# Side-chain swaps in a minibinder for NiaR

The starting design is a 63-residue, three-helix minibinder that lies against a helical face of NiaR, a putative transcription repressor from Thermotogae. All structures and outcomes here are computed, not measured.

Target: MVNKQTRLMKITKLLQNSSGTVSGSELARLTGVSRQMIVKDIEELREQGYRIQSGQKGYSLSSQKKCRMTLSVKHGNSDIVDELSTILSEGGAVIDVIIMHPVYGEIRGVLNLHDFDDLNRFIASLRSSEAVPLLALSKDGVHLHTIEADSEDDLEKIRATLEKKGYLAVRGVGS

Starting design: SEFEALYRRGEAALRRFLADPGSLARSGAVLRAMVELRKRFPDNPDGQALTKDMFIYLIILPQ

The binder's second helix runs across target N120, F116 and V81 and forms a salt bridge with target D82. Its third helix covers target S78, V81 and I123, while binder F17, P21, L58, L61 and P62 gather around target R127. Each design makes one swap in the parent, the best design so far.

## Design 1: L24S

Binder L24, in helix 2, makes a backbone hydrogen bond with target N120. With serine, the design ranks far worse and has no reliable pose. Serine offers the same backbone, so the loss probably reflects leucine's nonpolar bulk or its stronger helix preference.

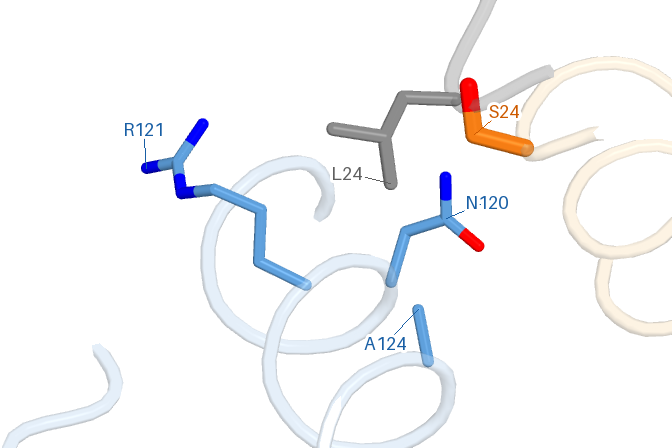
L24S near target N120, R121 and A124, with the old side chain gray, the new one orange and target residues blue. Only one of the repeated predictions is pictured each time, with dashes for its possible hydrogen bonds; the text counts only contacts that most of the models share.

## Design 2: G28H

One turn along, binder G28 also has a backbone hydrogen bond with target N120. Histidine ranks far worse. The binder's placement becomes uncertain, perhaps because a bulky ring fits poorly where the helices approach closely.

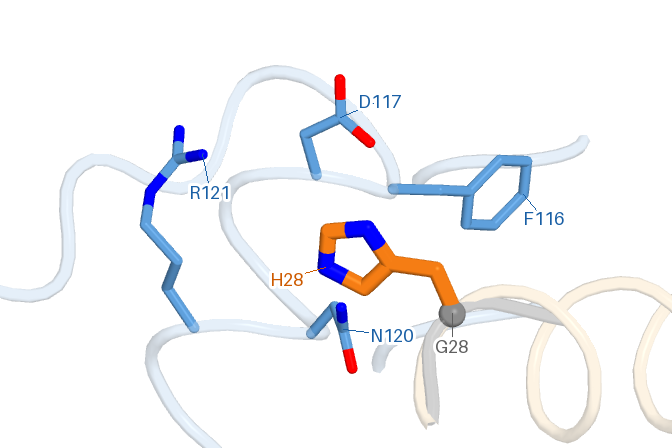
G28H laid onto the parent's pose, beside target F116, D117, N120 and R121.

## Design 3: F17E

Binder F17, in helix 1, rests against target R127. The glutamate design ranks far worse, with no dependable pose. Although an acid could pair with arginine, this spot seems to prefer a broad aromatic surface.

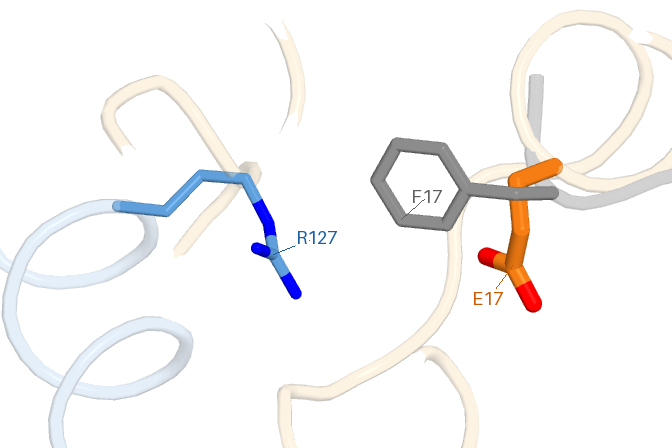
F17E overlaid on the parent's pose at target R127.

## Design 4: L58Q

In helix 3, binder L58 forms a backbone hydrogen bond with target R127. Glutamine ranks worse, and its contacts cannot be trusted. A polar amide may be a poor match for nearby target V81 and I123.

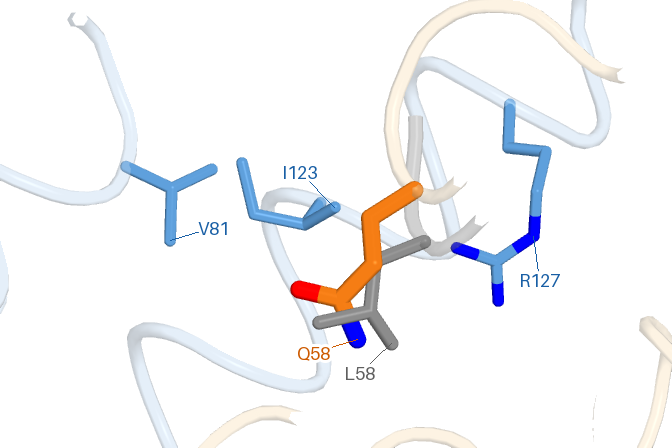
L58Q with target V81, I123 and R127.

## Design 5: M34H

Binder M34, in helix 2, lies against target V81. This swap ranks better and is carried forward. Histidine keeps that contact, while binder R32 gains target F116 and binder V35 gains target S85. The shorter, stiffer side chain may let the helix settle more closely.

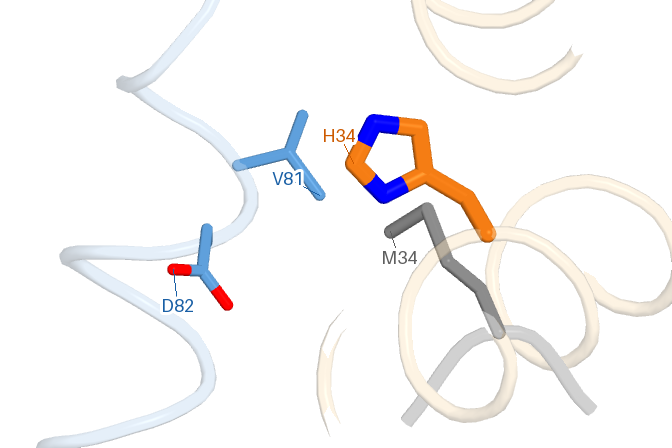
M34H beside target V81 and D82.

## Design 6: R38Y

Binder R38, in helix 2, forms salt bridges with target D79 and D82 and a hydrogen bond with target Y167. Tyrosine ranks far worse. No clear pose emerges, probably because a neutral ring cannot replace the positive charge facing these acids.

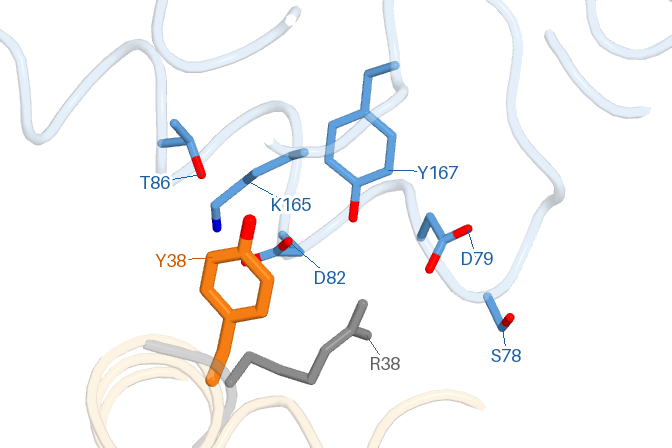
R38Y placed on the parent's pose, near target D79, D82 and Y167.

## Design 7: S27V

Binder S27, in helix 2, hydrogen-bonds to target N120. The ranking is far worse with valine, and the pose is unresolved. Valine has no hydroxyl for that bond, and its branched shape may also strain the helix.

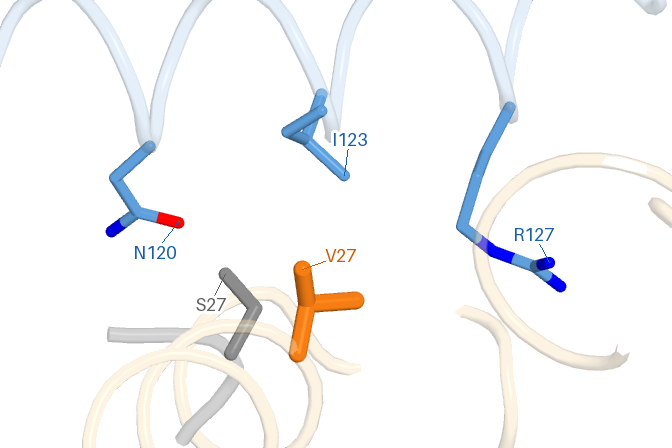
S27V with target N120, I123 and R127.

## Design 8: I60F

Binder I60, in the loop after helix 3, has no consistent target contact. Phenylalanine ranks better and joins M34H in the parent. The ring just grazes target P133. Aromatic rings often pair well with proline, but so light a touch is only a tentative explanation.

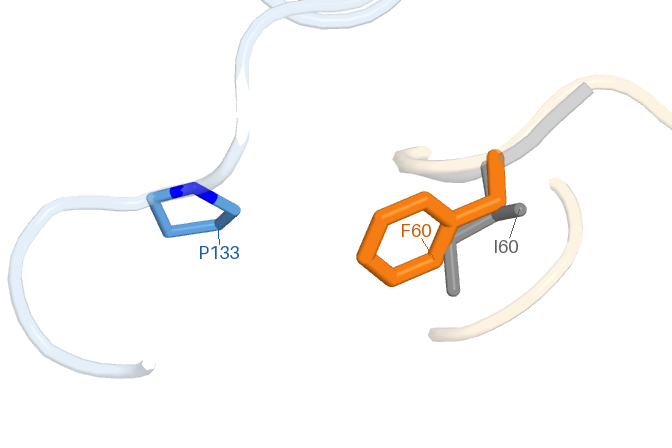
I60F beside target P133.

## Design 9: L61P

Next in that loop, binder L61 leans on target R127. The proline design ranks far better and becomes the parent. The R127 contact remains, binder L31 and F55 gain target V81, and binder I59 shifts from target I123 to L126. Proline restricts the backbone and plausibly holds the loop in a shape that seats its neighbors well.

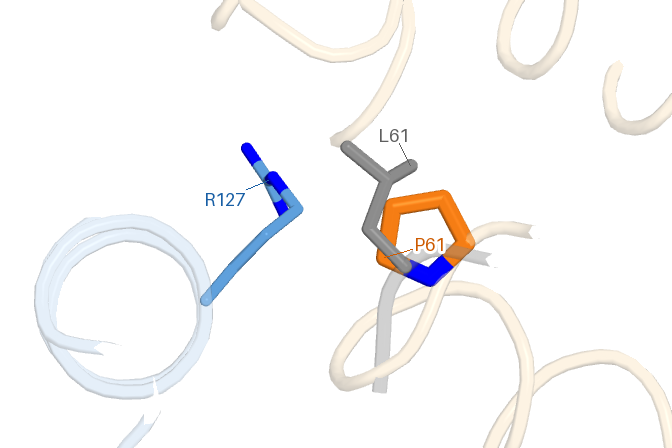
L61P at target R127.

## Design 10: L58Y

Binder L58 still makes its backbone hydrogen bond with target R127. Tyrosine here ranks far worse. It keeps that bond, touches target V81 and I123, and hydrogen-bonds to target N120, but binder L31, R32 and V35 lose target V81, F116 and S85, respectively. The larger ring may gain its contacts by pushing helix 2 aside.

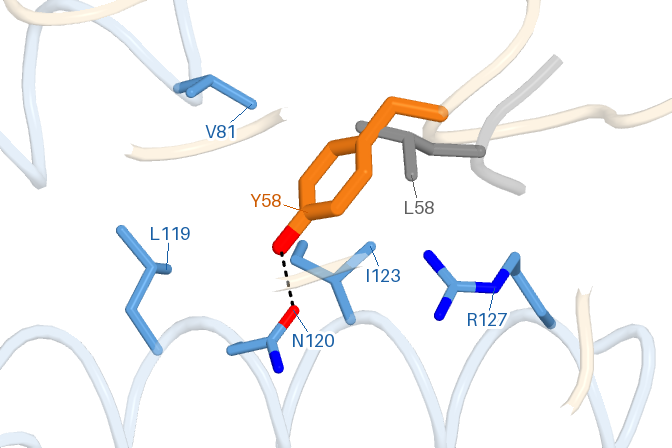
L58Y among target V81, L119, N120, I123 and R127.

## Design 11: P61E

Binder P61 sits against target R127. Swapping in glutamate ranks far worse. It only brushes target R127 and E130, binder F55 loses target V81, and binder I59 returns from target L126 to I123. This reversal supports the idea that loop stiffness matters more than a complementary charge.

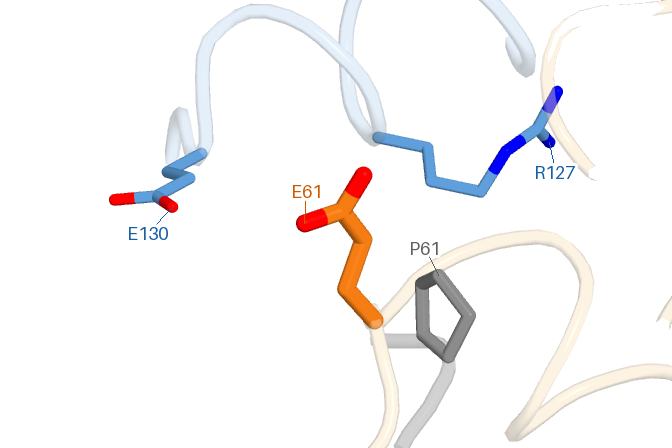
P61E near target R127 and E130.

## Design 12: F17D

The ring of binder F17 lies against target R127. Aspartate ranks far worse and scarcely reaches the arginine. Binder L18 and L24 pick up contacts, but hydrogen bonds vanish between binder P21 and target R127, and from binder S27 and G28 to target N120. Both acid swaps suggest that the ring helps position this end of the binder.

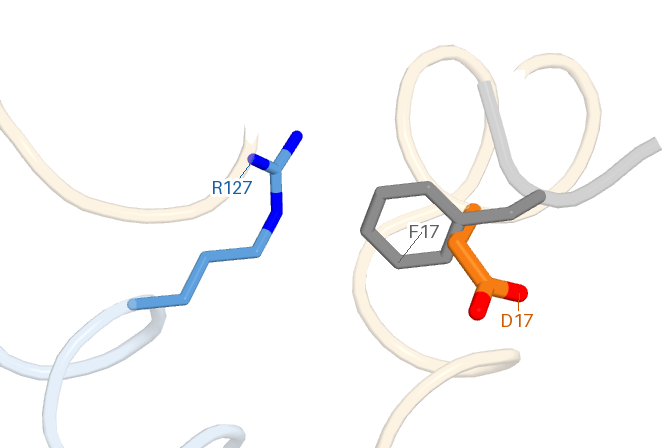
F17D at target R127.

## Design 13: R38Y

In a parent that now includes I60F and L61P, binder R38 still engages target D79, D82 and Y167. Tyrosine again ranks far worse, without a credible pose. The improved loop apparently cannot make up for the lost salt bridges.

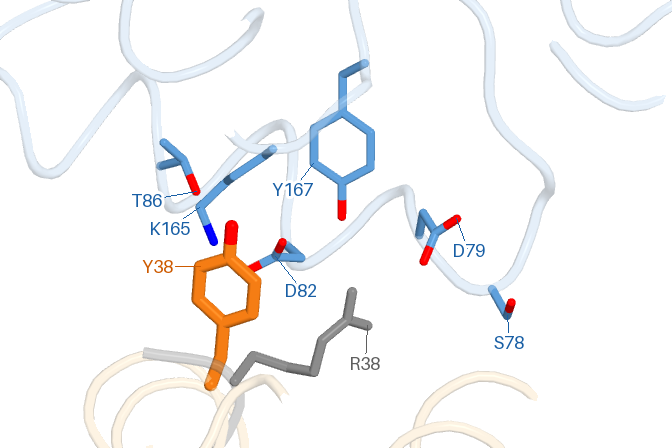
R38Y superimposed on the parent's pose, with target D79, D82 and Y167.

## Design 14: H34K

Binder H34 contacts target V81. With lysine the design ranks far worse, and its placement is uncertain. Despite nearby target D82, a full positive charge may be costly to bury against valine, a cost that methionine and a largely neutral histidine avoid.

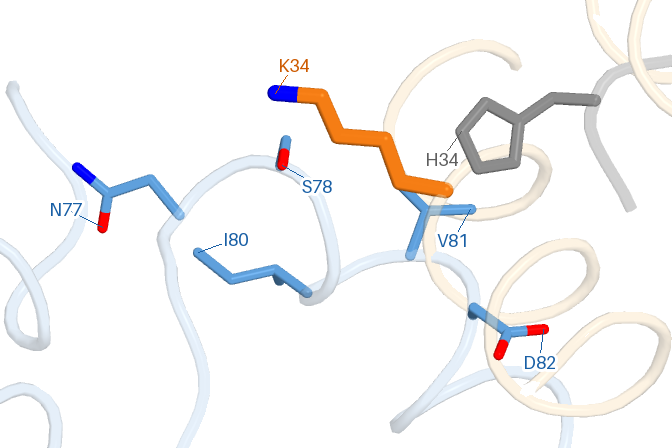
H34K laid onto the parent's pose, near target S78, V81 and D82.

## Design 15: R32M

Binder R32, in helix 2, rests on target F116. Methionine ranks worse. It retains that contact, but binder L31 loses target V81 and F116, and binder V35 trades target S85 for F116. A small shift of the helix may be responsible.

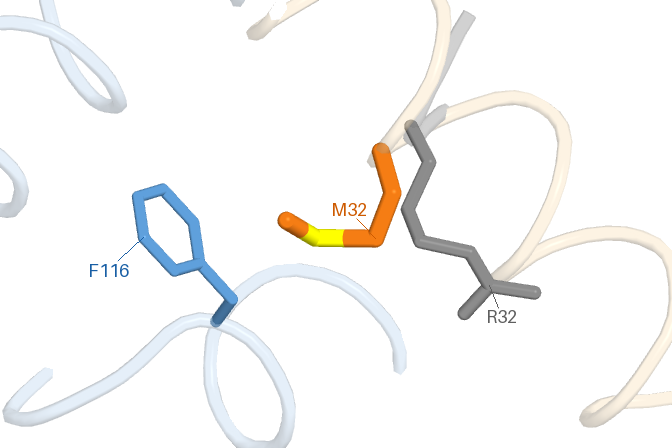
R32M beside target F116.

## Design 16: F55G

Binder F55, in helix 3, covers target N77, S78, I80 and V81. Glycine ranks better and is kept. It only skims target S78 and V81, but binder K52 gains a salt bridge with target D79, binder H34 meets target D82, and binder V35 moves from target S85 to F116. Binder L31 loses target V81, and binder R32 loses target F116. Removing the ring may let the binder approach the acidic patch, outweighing those losses.

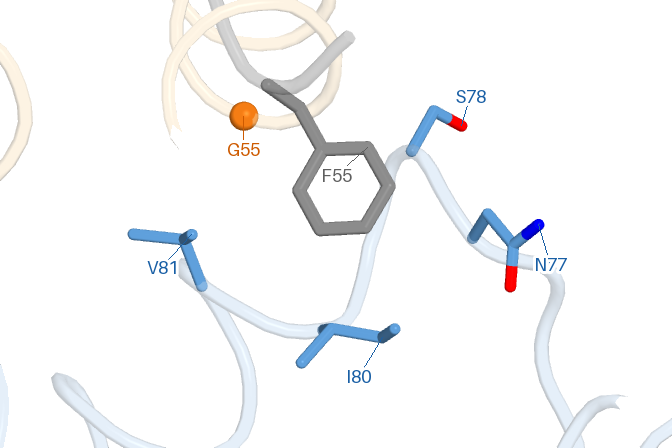
F55G with target N77, S78, I80 and V81.

## Design 17: G28D

Binder G28 retains its backbone hydrogen bond with target N120. Aspartate ranks about the same, so the parent stays. The bond is gone and the new acid sits near the like charge of target D117. These contacts do not explain the tolerance, but the position evidently accepts more than glycine.

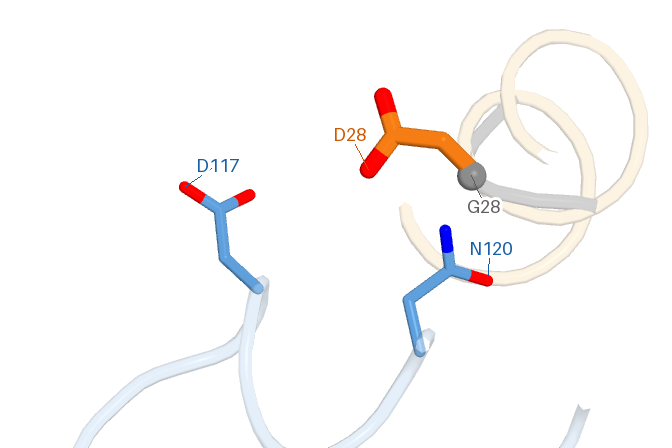
G28D near target D117 and N120.

## The resulting design

Design 16 is the best overall. It carries M34H, F55G, I60F and L61P, ranks far better than the start, and has a confidently predicted interface.

Final sequence: SEFEALYRRGEAALRRFLADPGSLARSGAVLRAHVELRKRFPDNPDGQALTKDMGIYLIFPPQ

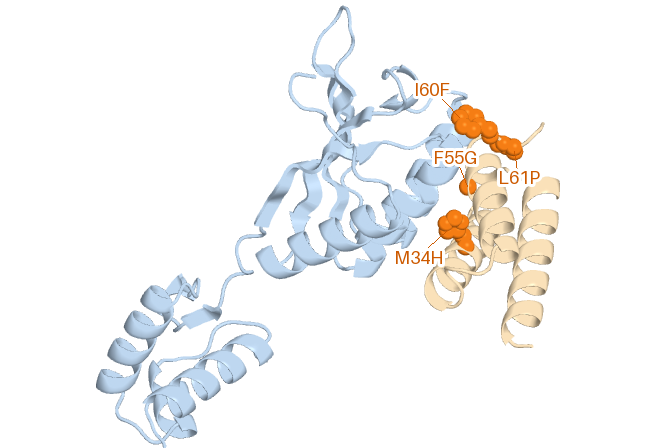
The final complex, with the target pale blue, the binder pale orange and the swaps M34H, F55G, I60F and L61P as orange spheres.

## What NiaR wants from a binder

Around target R127, the predictions favor phenylalanine at binder position 17 and proline at 61, and disfavor the acids tried at either. Leucine at binder 58 outranks both polar glutamine and bulky tyrosine. Phenylalanine suits binder 60, where it reaches target N77 and P133 in the final model.

Along target N120 and F116, they favor keeping binder L24, the hydroxyl of S27, and R32, with L31 and V35 supplying nonpolar contact. Binder position 28 accepts glycine or aspartate, but histidine fares badly.

At target D79, V81 and D82, they favor a positive arginine over tyrosine at binder 38, and histidine over methionine or lysine at 34. Glycine outranks phenylalanine at binder 55, accompanied by a salt bridge from binder K52 to target D79. Across the site, the predictions seem to reward how the whole binder sits more than how much any one side chain touches.